Biochemist: A lysine on one strand of the target sits between a glutamate and a tyrosine from the antibody. The target is a DUF3139 domain-containing protein from the Bacillus cereus group, and the binder is an Fv, numbered sequentially along each chain.

Target: MDRDSWIKGTLITICVMLGSVSCYFIYSKGRSADAAIIESYKQEAKIKENNQVEQYKLVADKLQTQVDKVIIEDIEDYKKVISDKGMYKLTLLYDDTGRLKDIDTIEKIN

Starting Fv: VH: EVQLLESGGGLVQPGGSLRLSCAASGFTFSSYDMSWVRQAPGKGLEWVSSIYGSGSKTYYADSVKGRFTISRDNSKNTLYLQMNSLRAEDTAVYYCARDEEGDSYGDYYIDVWGQGTTVTVSS VL: QAVLTQPASLSASPGASASLTCTLRSGLEVGLQFIYWYQQKPGSPPQYLLRYYSDSNKQQGSGVPSRFSGSKDASANAGILLISGLQSEDEADYYCMIRRNSKYVFGGGTKLTVL

Co-folded model of the target and the binder:
Amino acid sequence: MDRDSWIKGTLITICVMLGSVSCYFIYSKGRSADAAIIESYKQEAKIKENNQVEQYKLVADKLQTQVDKVIIEDIEDYKKVISDKGMYKLTLLYDDTGRLKDIDTIEKIN
Amino acid sequence: EVQLLESGGGLVQPGGSLRLSCAASGFTFSSYDMSWVRQAPGKGLEWVSSIYGSGSKTYYADSVKGRFTISRDNSKNTLYLQMNSLRAEDTAVYYCARDEEGDSYGDYYIDVWGQGTTVTVSS
Amino acid sequence: QAVLTQPASLSASPGASASLTCTLRSGLEVGLQFIYWYQQKPGSPPQYLLRYYSDSNKQQGSGVPSRFSGSKDASANAGILLISGLQSEDEADYYCMIRRNSKYVFGGGTKLTVL
Repeated sequence: MDRDSWIKGTLITICVMLGSVSCYFIYSKGRSADAAIIESYKQEAKIKENNQVEQYKLVADKLQTQVDKVIIEDIEDYKKVISDKGMYKLTLLYDDTGRLKDIDTIEKIN
Repeated sequence: EVQLLESGGGLVQPGGSLRLSCAASGFTFSSYDMSWVRQAPGKGLEWVSSIYGSGSKTYYADSVKGRFTISRDNSKNTLYLQMNSLRAEDTAVYYCARDEEGDSYGDYYIDVWGQGTTVTVSS
Repeated sequence: QAVLTQPASLSASPGASASLTCTLRSGLEVGLQFIYWYQQKPGSPPQYLLRYYSDSNKQQGSGVPSRFSGSKDASANAGILLISGLQSEDEADYYCMIRRNSKYVFGGGTKLTVL
């Protein structure tokens, strides 16, 4: 019985249950040049996920309200904030790695 | 002691070009965002352009976008402003400025200014 | 409408106080902005004075006398630079600034004369 085949089969099953692009990259792990590319892609996806959560915390803190009272909608080149404090035009500041750093501009629309 | 020393100003005809330089010392240049700010004779301050410490992002005032290019060489501790298609309204003292980041979110400002270099665009 | 509006000039007597205003245009809320202040004397570059967000979130520039202070008037949508105990060396141009859209925006400046 090939132990590596059993381990790979188990990891693929877990990845499918999680439903993420990371599962595909685990499956292709045997190519070392591709491993560097896969790690970069995986890191980018994690950064984007963290930015989604963090933007709500930043906006709620800035407006002195709670995260569950804030809705952020993407518009072409800015974000629309709908909150208990009013409606705002929002742009965000990112660092060189693409991590959310700060609010760039927040201006009242209504 | 933090020092910023601008050079490259002078007299130029409309449509001409100049390249300003700013020699930085007394701090870790690559760790700081940098800006150019100008002041026309008898007028107020006008922000012109900014660049990240890494050089990865640049920003421009609408009045200079497409004509001016900010750049930096971190190995030489030098900031540059390439000015093309110069106009009479570009006549000003140009200040090199160091951007600073405060401890709080949203706290970004200019903390150190150079002595300035004069650009005159004759009409 | 200009982003930041400052009166062109202001006069006050030595020993008195001067209150310099920086009014933000409609749509910008002063309560959501750091307000930065710069002093410029003739023939010299500007120098950083201080920044003000709130009483618990402010900073005096290095070497800036404590008679310089920042505040806000929310009803006027304005930042305020207060200079108390005016001295002749306070005669200068004063600029407010905010950061907006990854850009710095300066007010037009106020020339303070100490008579």

Structural biologist: That is target Lys101. Every structure and binding effect we discuss is computed, and none is measured at the bench.

Biochemist: Light-chain Arg100 starts with a salt bridge to target Glu107. Could R100N weaken the interaction?

Structural biologist: Yes, it is predicted to, so the starting design stays as our reference. The mutant has no reliable pose, but asparagine may be too short to reach Glu107.

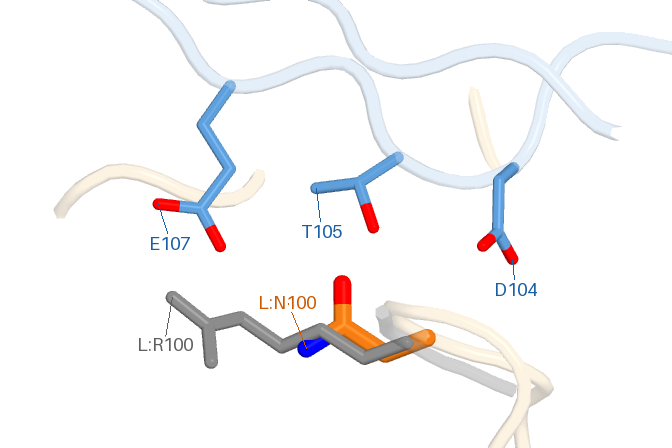
Light-chain R100N, with the old side chain gray, the new one orange, and target Asp104, Thr105 and Glu107 blue. Each close-up shows one of several predicted models, with close polar atoms joined by dashes; only those that persist from model to model count as bonds in the text.

Biochemist: I only have budget for mutants that improve binding. Does light-chain R100Y, replacing the same salt bridge, qualify?

Structural biologist: It qualifies; predicted binding goes up, and this becomes the reference. Tyrosine hydrogen-bonds to target Glu107 and lies against Thr105, so reach and packing seem to matter more than charge here. Light-chain Arg25 now pairs with target Glu107, and light-chain Glu29 hydrogen-bonds to target Tyr88, although light-chain Asn101 keeps only its backbone bond to target Thr105.

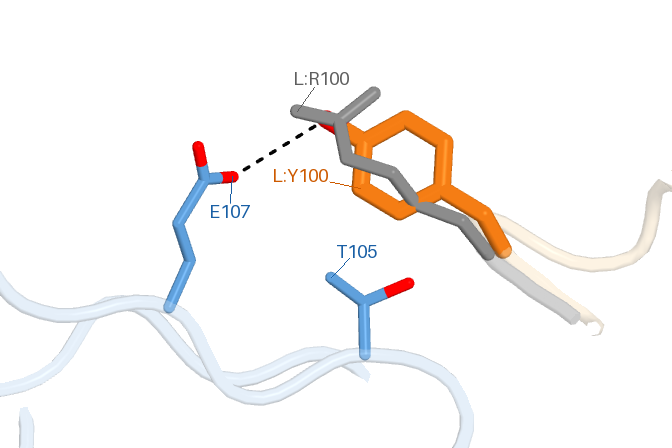
Light-chain R100Y beside target Thr105 and Glu107.

Biochemist: Heavy-chain Tyr52 hydrogen-bonds to the backbone of target Tyr94, and light-chain Tyr100 has the contacts you just described. In which direction does heavy-chain Y52I + light-chain Y100R push binding?

Structural biologist: Sharply downward in the prediction, with no dependable pose. It undoes a favorable mutation, and isoleucine's side chain cannot hydrogen-bond, so both changes may contribute.

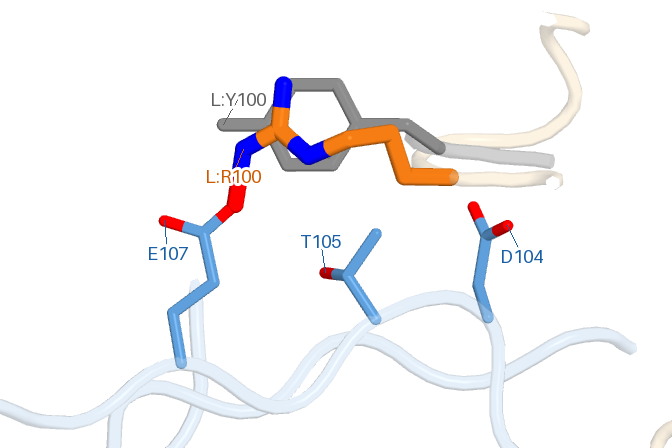
Light-chain Y100R with target Asp104, Thr105 and Glu107.

Biochemist: Heavy-chain Glu101 forms a salt bridge with target Lys101. Could E101Y weaken the interaction?

Structural biologist: Yes, a large loss is expected. The mutant cannot be placed with confidence, but a bulky neutral ring is probably a poor substitute for the lysine's charged partner.

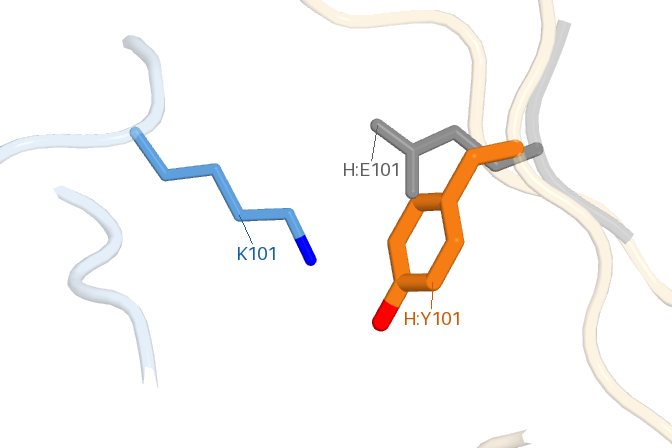
Heavy-chain E101Y next to target Lys101.

Biochemist: Next is heavy-chain Y108L + light-chain L28I + light-chain Y104F. Heavy-chain Tyr108 rests against target Leu93, Lys101 and Asp102, hydrogen-bonding to the last. Light-chain Leu28 touches target Glu107, while light-chain Tyr104 has no steady contact. Does this earn a place in my budget?

Structural biologist: It doesn't; predicted binding falls steeply, and the pose is uncertain. Losing the well-connected heavy-chain tyrosine is a plausible cause, but this mutant cannot separate the three effects.

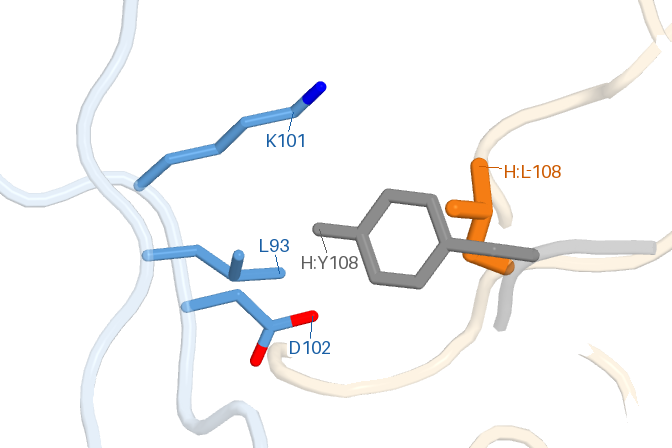
Heavy-chain Y108L among target Leu93, Lys101 and Asp102.

Biochemist: In the reference, heavy-chain Lys57 hydrogen-bonds to the backbone of target Tyr94, and light-chain Arg99 only grazes target Leu93 and Asp104. Which way does heavy-chain K57R + light-chain R99S move binding?

Structural biologist: Upward, as modelled, and both mutations enter the reference. Heavy-chain Arg57 lies against target Tyr94 and bonds to the backbone of Asp95, while light-chain Ser99 just brushes target Asp104. Heavy-chain Tyr52 gains packing with target Asp95, and light-chain Asn101 a backbone bond to target Asp104. Arginine's broad, flat end may suit that target loop, though neither mutation is tested alone.

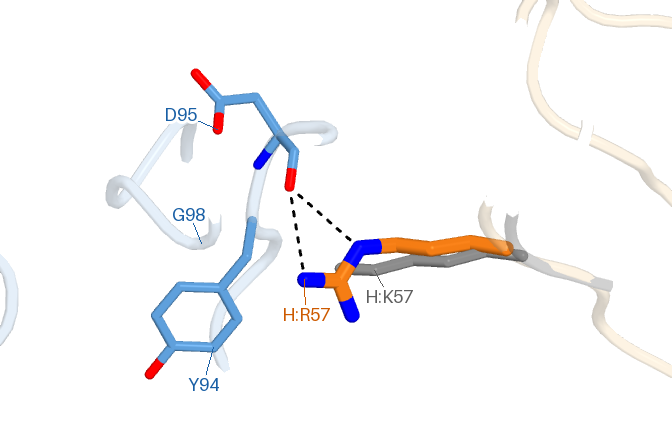
Heavy-chain K57R with target Tyr94, Asp95 and Gly98.

Biochemist: Light-chain Glu29 hydrogen-bonds to target Tyr88 and forms a salt bridge with Lys108. Could E29K loosen the complex?

Structural biologist: Yes, the prediction is much weaker binding. No trustworthy pose emerges, but the reversal would put a positive charge beside target Lys108, presumably turning attraction into repulsion.

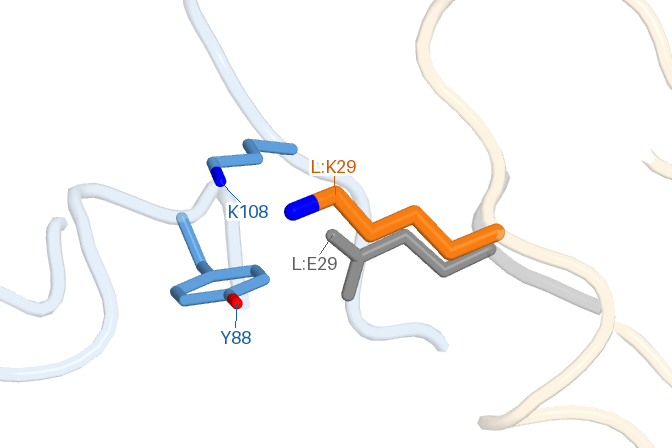
Light-chain E29K laid onto the reference pose, near target Tyr88 and Lys108.

Biochemist: Consider light-chain S99R + S102F + K103G. On that chain, Ser99 brushes target Asp104, Ser102 bonds to it through both backbone and side chain, and Lys103 has no stable contact. Is this worth funding?

Structural biologist: It is; computed binding rises, making this the reference. Light-chain Phe102 keeps the backbone bond and covers target Thr91, Leu93 and Asp104. The restored light-chain Arg99 presses against target Leu93 and forms a salt bridge with Asp104. Light-chain Gly103 hardly reaches that aspartate, and light-chain Asn101 loses its backbone bond to it. Burying the hydrophobic surface around target Leu93 probably helps, but the credit belongs to the combination.

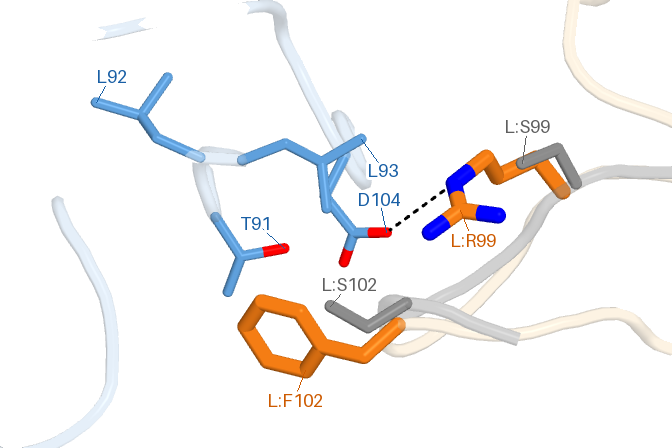
Light-chain S102F + S99R against target Thr91, Leu92, Leu93 and Asp104.

Biochemist: Back to heavy-chain Tyr108, against target Leu93, Lys101 and Asp102. In which direction does Y108W push binding?

Structural biologist: Downward, by prediction. Tryptophan still touches target Lys101 and hydrogen-bonds to Asp102, but loses the packing against Leu93 and Asp102. Target Lys101 switches partners from heavy-chain Glu101 to heavy-chain Asp33, and light-chain Arg99 comes off target Leu93. The larger ring seems to disturb its neighbors.

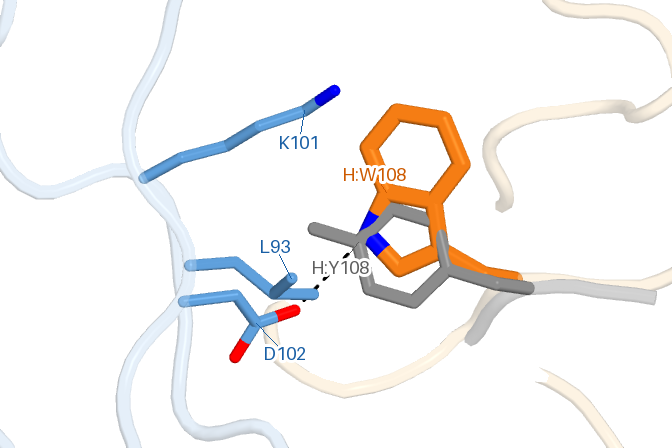
Heavy-chain Y108W with target Leu93, Lys101 and Asp102.

Biochemist: That tyrosine also changes in heavy-chain Y108E + light-chain N101R + light-chain F102Y. Light-chain Asn101 has a backbone bond to target Thr105, and light-chain Phe102 covers target Thr91, Leu93 and Asp104. Could this set weaken the interaction?

Structural biologist: Yes, it is expected to weaken it greatly. Heavy-chain Glu108 scarcely meets target Lys101. Both light-chain replacements keep their backbone bonds, but light-chain Tyr102 misses target Thr91, and light-chain Arg99 loses its packing and salt bridge. Swapping a ring for an acid near target Asp102 looks unfavorable, though the individual costs are unresolved.

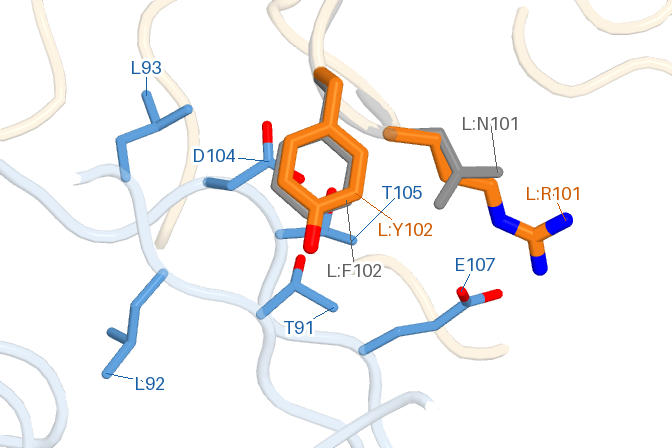
Light-chain F102Y + N101R with target Thr91, Leu93, Asp104, Thr105 and Glu107.

Biochemist: Light-chain E29R replaces the glutamate that engages target Tyr88 and Lys108. Does it qualify for my budget?

Structural biologist: It doesn't; modelled binding drops a long way. Arginine finds no lasting contact, the pose shifts, and heavy-chain Arg57 loses its bond to the backbone of target Tyr94. As with lysine, repulsion from target Lys108 is the likely reason.

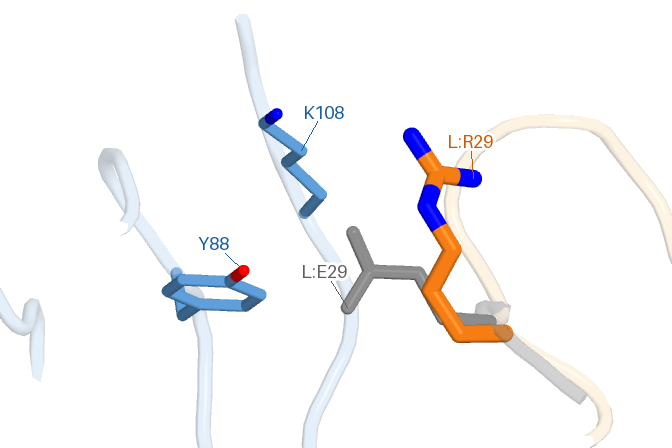
Light-chain E29R near target Tyr88 and Lys108.

Biochemist: Light-chain Leu32 nestles against Lys62 and Leu63 on a target helix, with a backbone hydrogen bond to that lysine. Where does L32P take binding?

Structural biologist: Far down, in the prediction. Proline only skims target Lys62, and light-chain Glu29 loses target Tyr88, although light-chain Asn101 regains a backbone bond to target Asp104. Proline lacks both leucine's reach and a backbone NH, and it may also distort the loop.

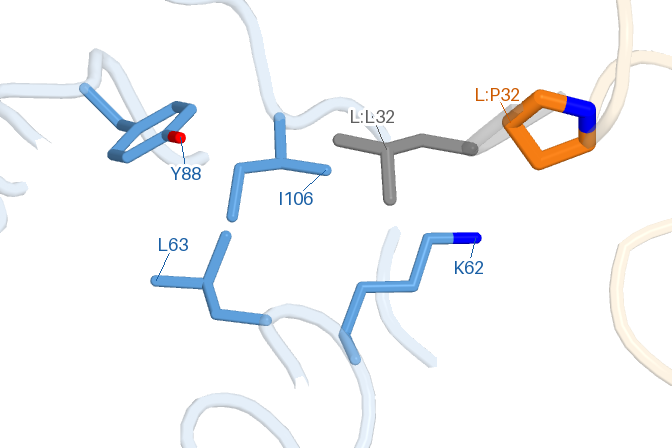
Light-chain L32P with target Lys62, Leu63, Tyr88 and Ile106.

Biochemist: Heavy-chain Asp33 and Asp103 make no steady contact, while heavy-chain Tyr105 leans on target Leu58 and Asp102. Could heavy-chain D33A + D103Y + Y105R weaken the interaction?

Structural biologist: Unlikely; predicted binding stays similar, and the reference is unchanged. The first two positions remain unengaged. Heavy-chain Arg105 keeps target Leu58 and trades the packing against Asp102 for a salt bridge with Glu54, perhaps an even exchange.

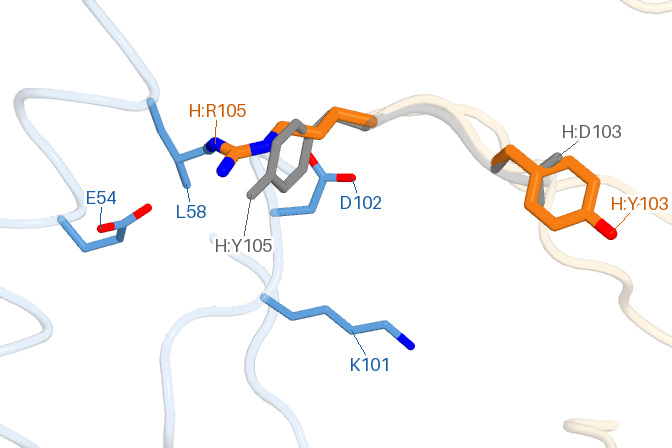
Heavy-chain Y105R + D103Y with target Glu54, Leu58, Lys101 and Asp102.

Biochemist: Heavy-chain Arg57 holds target Tyr94 and Asp95, light-chain Glu29 holds target Tyr88 and Lys108, and light-chain Arg99 holds target Leu93 and Asp104. Should I pay for heavy-chain R57Y + light-chain E29G + light-chain R99Y?

Structural biologist: No; computed binding is much poorer, with no convincing pose. Removing two salt bridges along with the arginine that bonds to the target backbone probably costs too much, though I cannot apportion the loss.

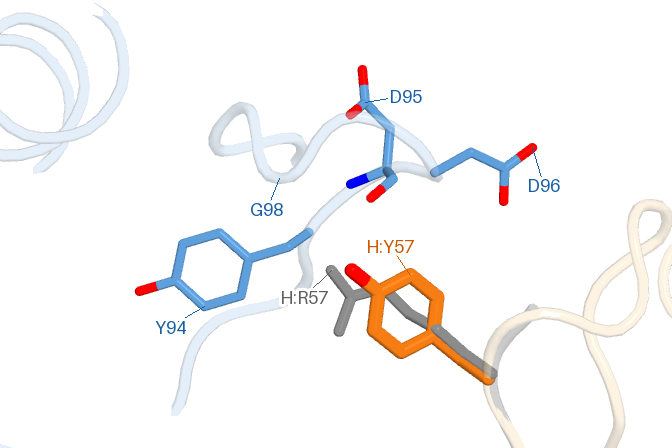
Heavy-chain R57Y laid onto the reference pose, beside target Tyr94, Asp95, Asp96 and Gly98.

Biochemist: Heavy-chain Y108L alone replaces the ring lying against target Leu93, Lys101 and Asp102. Which way does it push binding?

Structural biologist: Downward, as predicted. Leucine touches only target Asp102, without the hydrogen bond, and light-chain Arg99 loses target Leu93. Heavy-chain Asp33 and Tyr105 pick up contacts with target Lys101, apparently too little to compensate. Tyrosine seems to combine the size and polarity this spot needs.

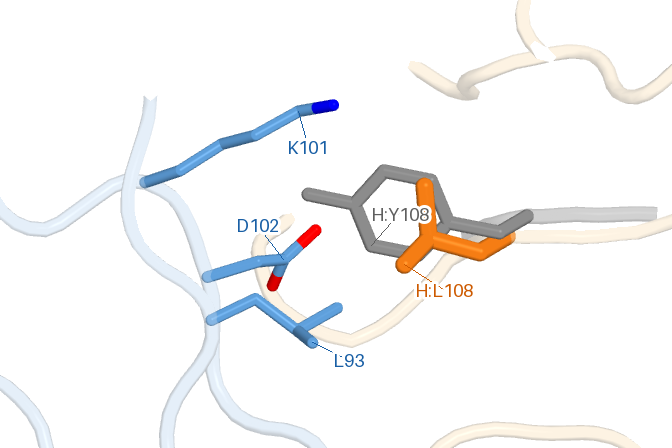
Heavy-chain Y108L beside target Leu93, Lys101 and Asp102.

Biochemist: Which design ranks highest overall?

Structural biologist: The current reference, which differs from the start by heavy-chain K57R and light-chain R100Y + S102F + K103G. It is predicted to bind far better than the start, with a confidently modelled interface.

Final Fv: VH: EVQLLESGGGLVQPGGSLRLSCAASGFTFSSYDMSWVRQAPGKGLEWVSSIYGSGSRTYYADSVKGRFTISRDNSKNTLYLQMNSLRAEDTAVYYCARDEEGDSYGDYYIDVWGQGTTVTVSS VL: QAVLTQPASLSASPGASASLTCTLRSGLEVGLQFIYWYQQKPGSPPQYLLRYYSDSNKQQGSGVPSRFSGSKDASANAGILLISGLQSEDEADYYCMIRYNFGYVFGGGTKLTVL

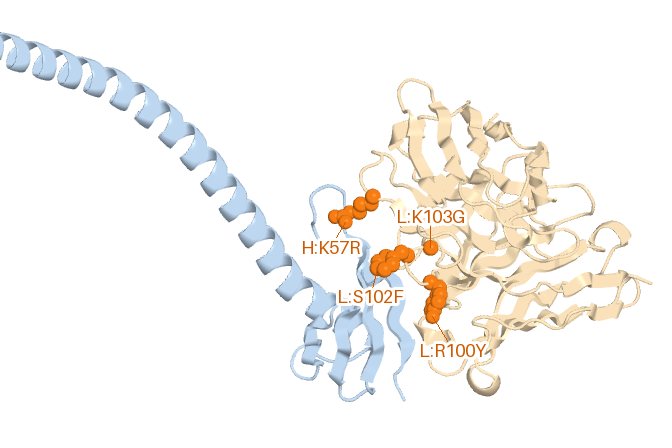
The whole final complex, with the target pale blue, the binder pale orange, and side chains that differ from the start as orange spheres.

Biochemist: So what does this target want from a binder?

Structural biologist: The predictions favor aromatic rings along its strands: heavy-chain Tyr108 over target Leu93, Lys101 and Asp102, light-chain Phe102 over target Thr91 and Leu93, and light-chain Tyr100 at target Thr105 and Glu107. They also favor matched charges, with light-chain Glu29 facing target Lys108, heavy-chain Glu101 facing target Lys101, and light-chain Arg99 facing target Asp104. Heavy-chain Tyr52 and Arg57 supply hydrogen bonds to the target backbone around Tyr94, and light-chain Leu32 gives the helix a hydrophobic partner. The support for heavy-chain Tyr52 and Arg57 and light-chain Arg99 and Phe102 comes only from combined mutations.

The same predictions argue against a positive charge at light-chain 29, proline at light-chain 32, asparagine at light-chain 100, and tyrosine in place of the acid at heavy-chain 101. Heavy-chain 105 appears to tolerate arginine, but at heavy-chain 108 tyrosine is favored over both the larger tryptophan and the smaller leucine.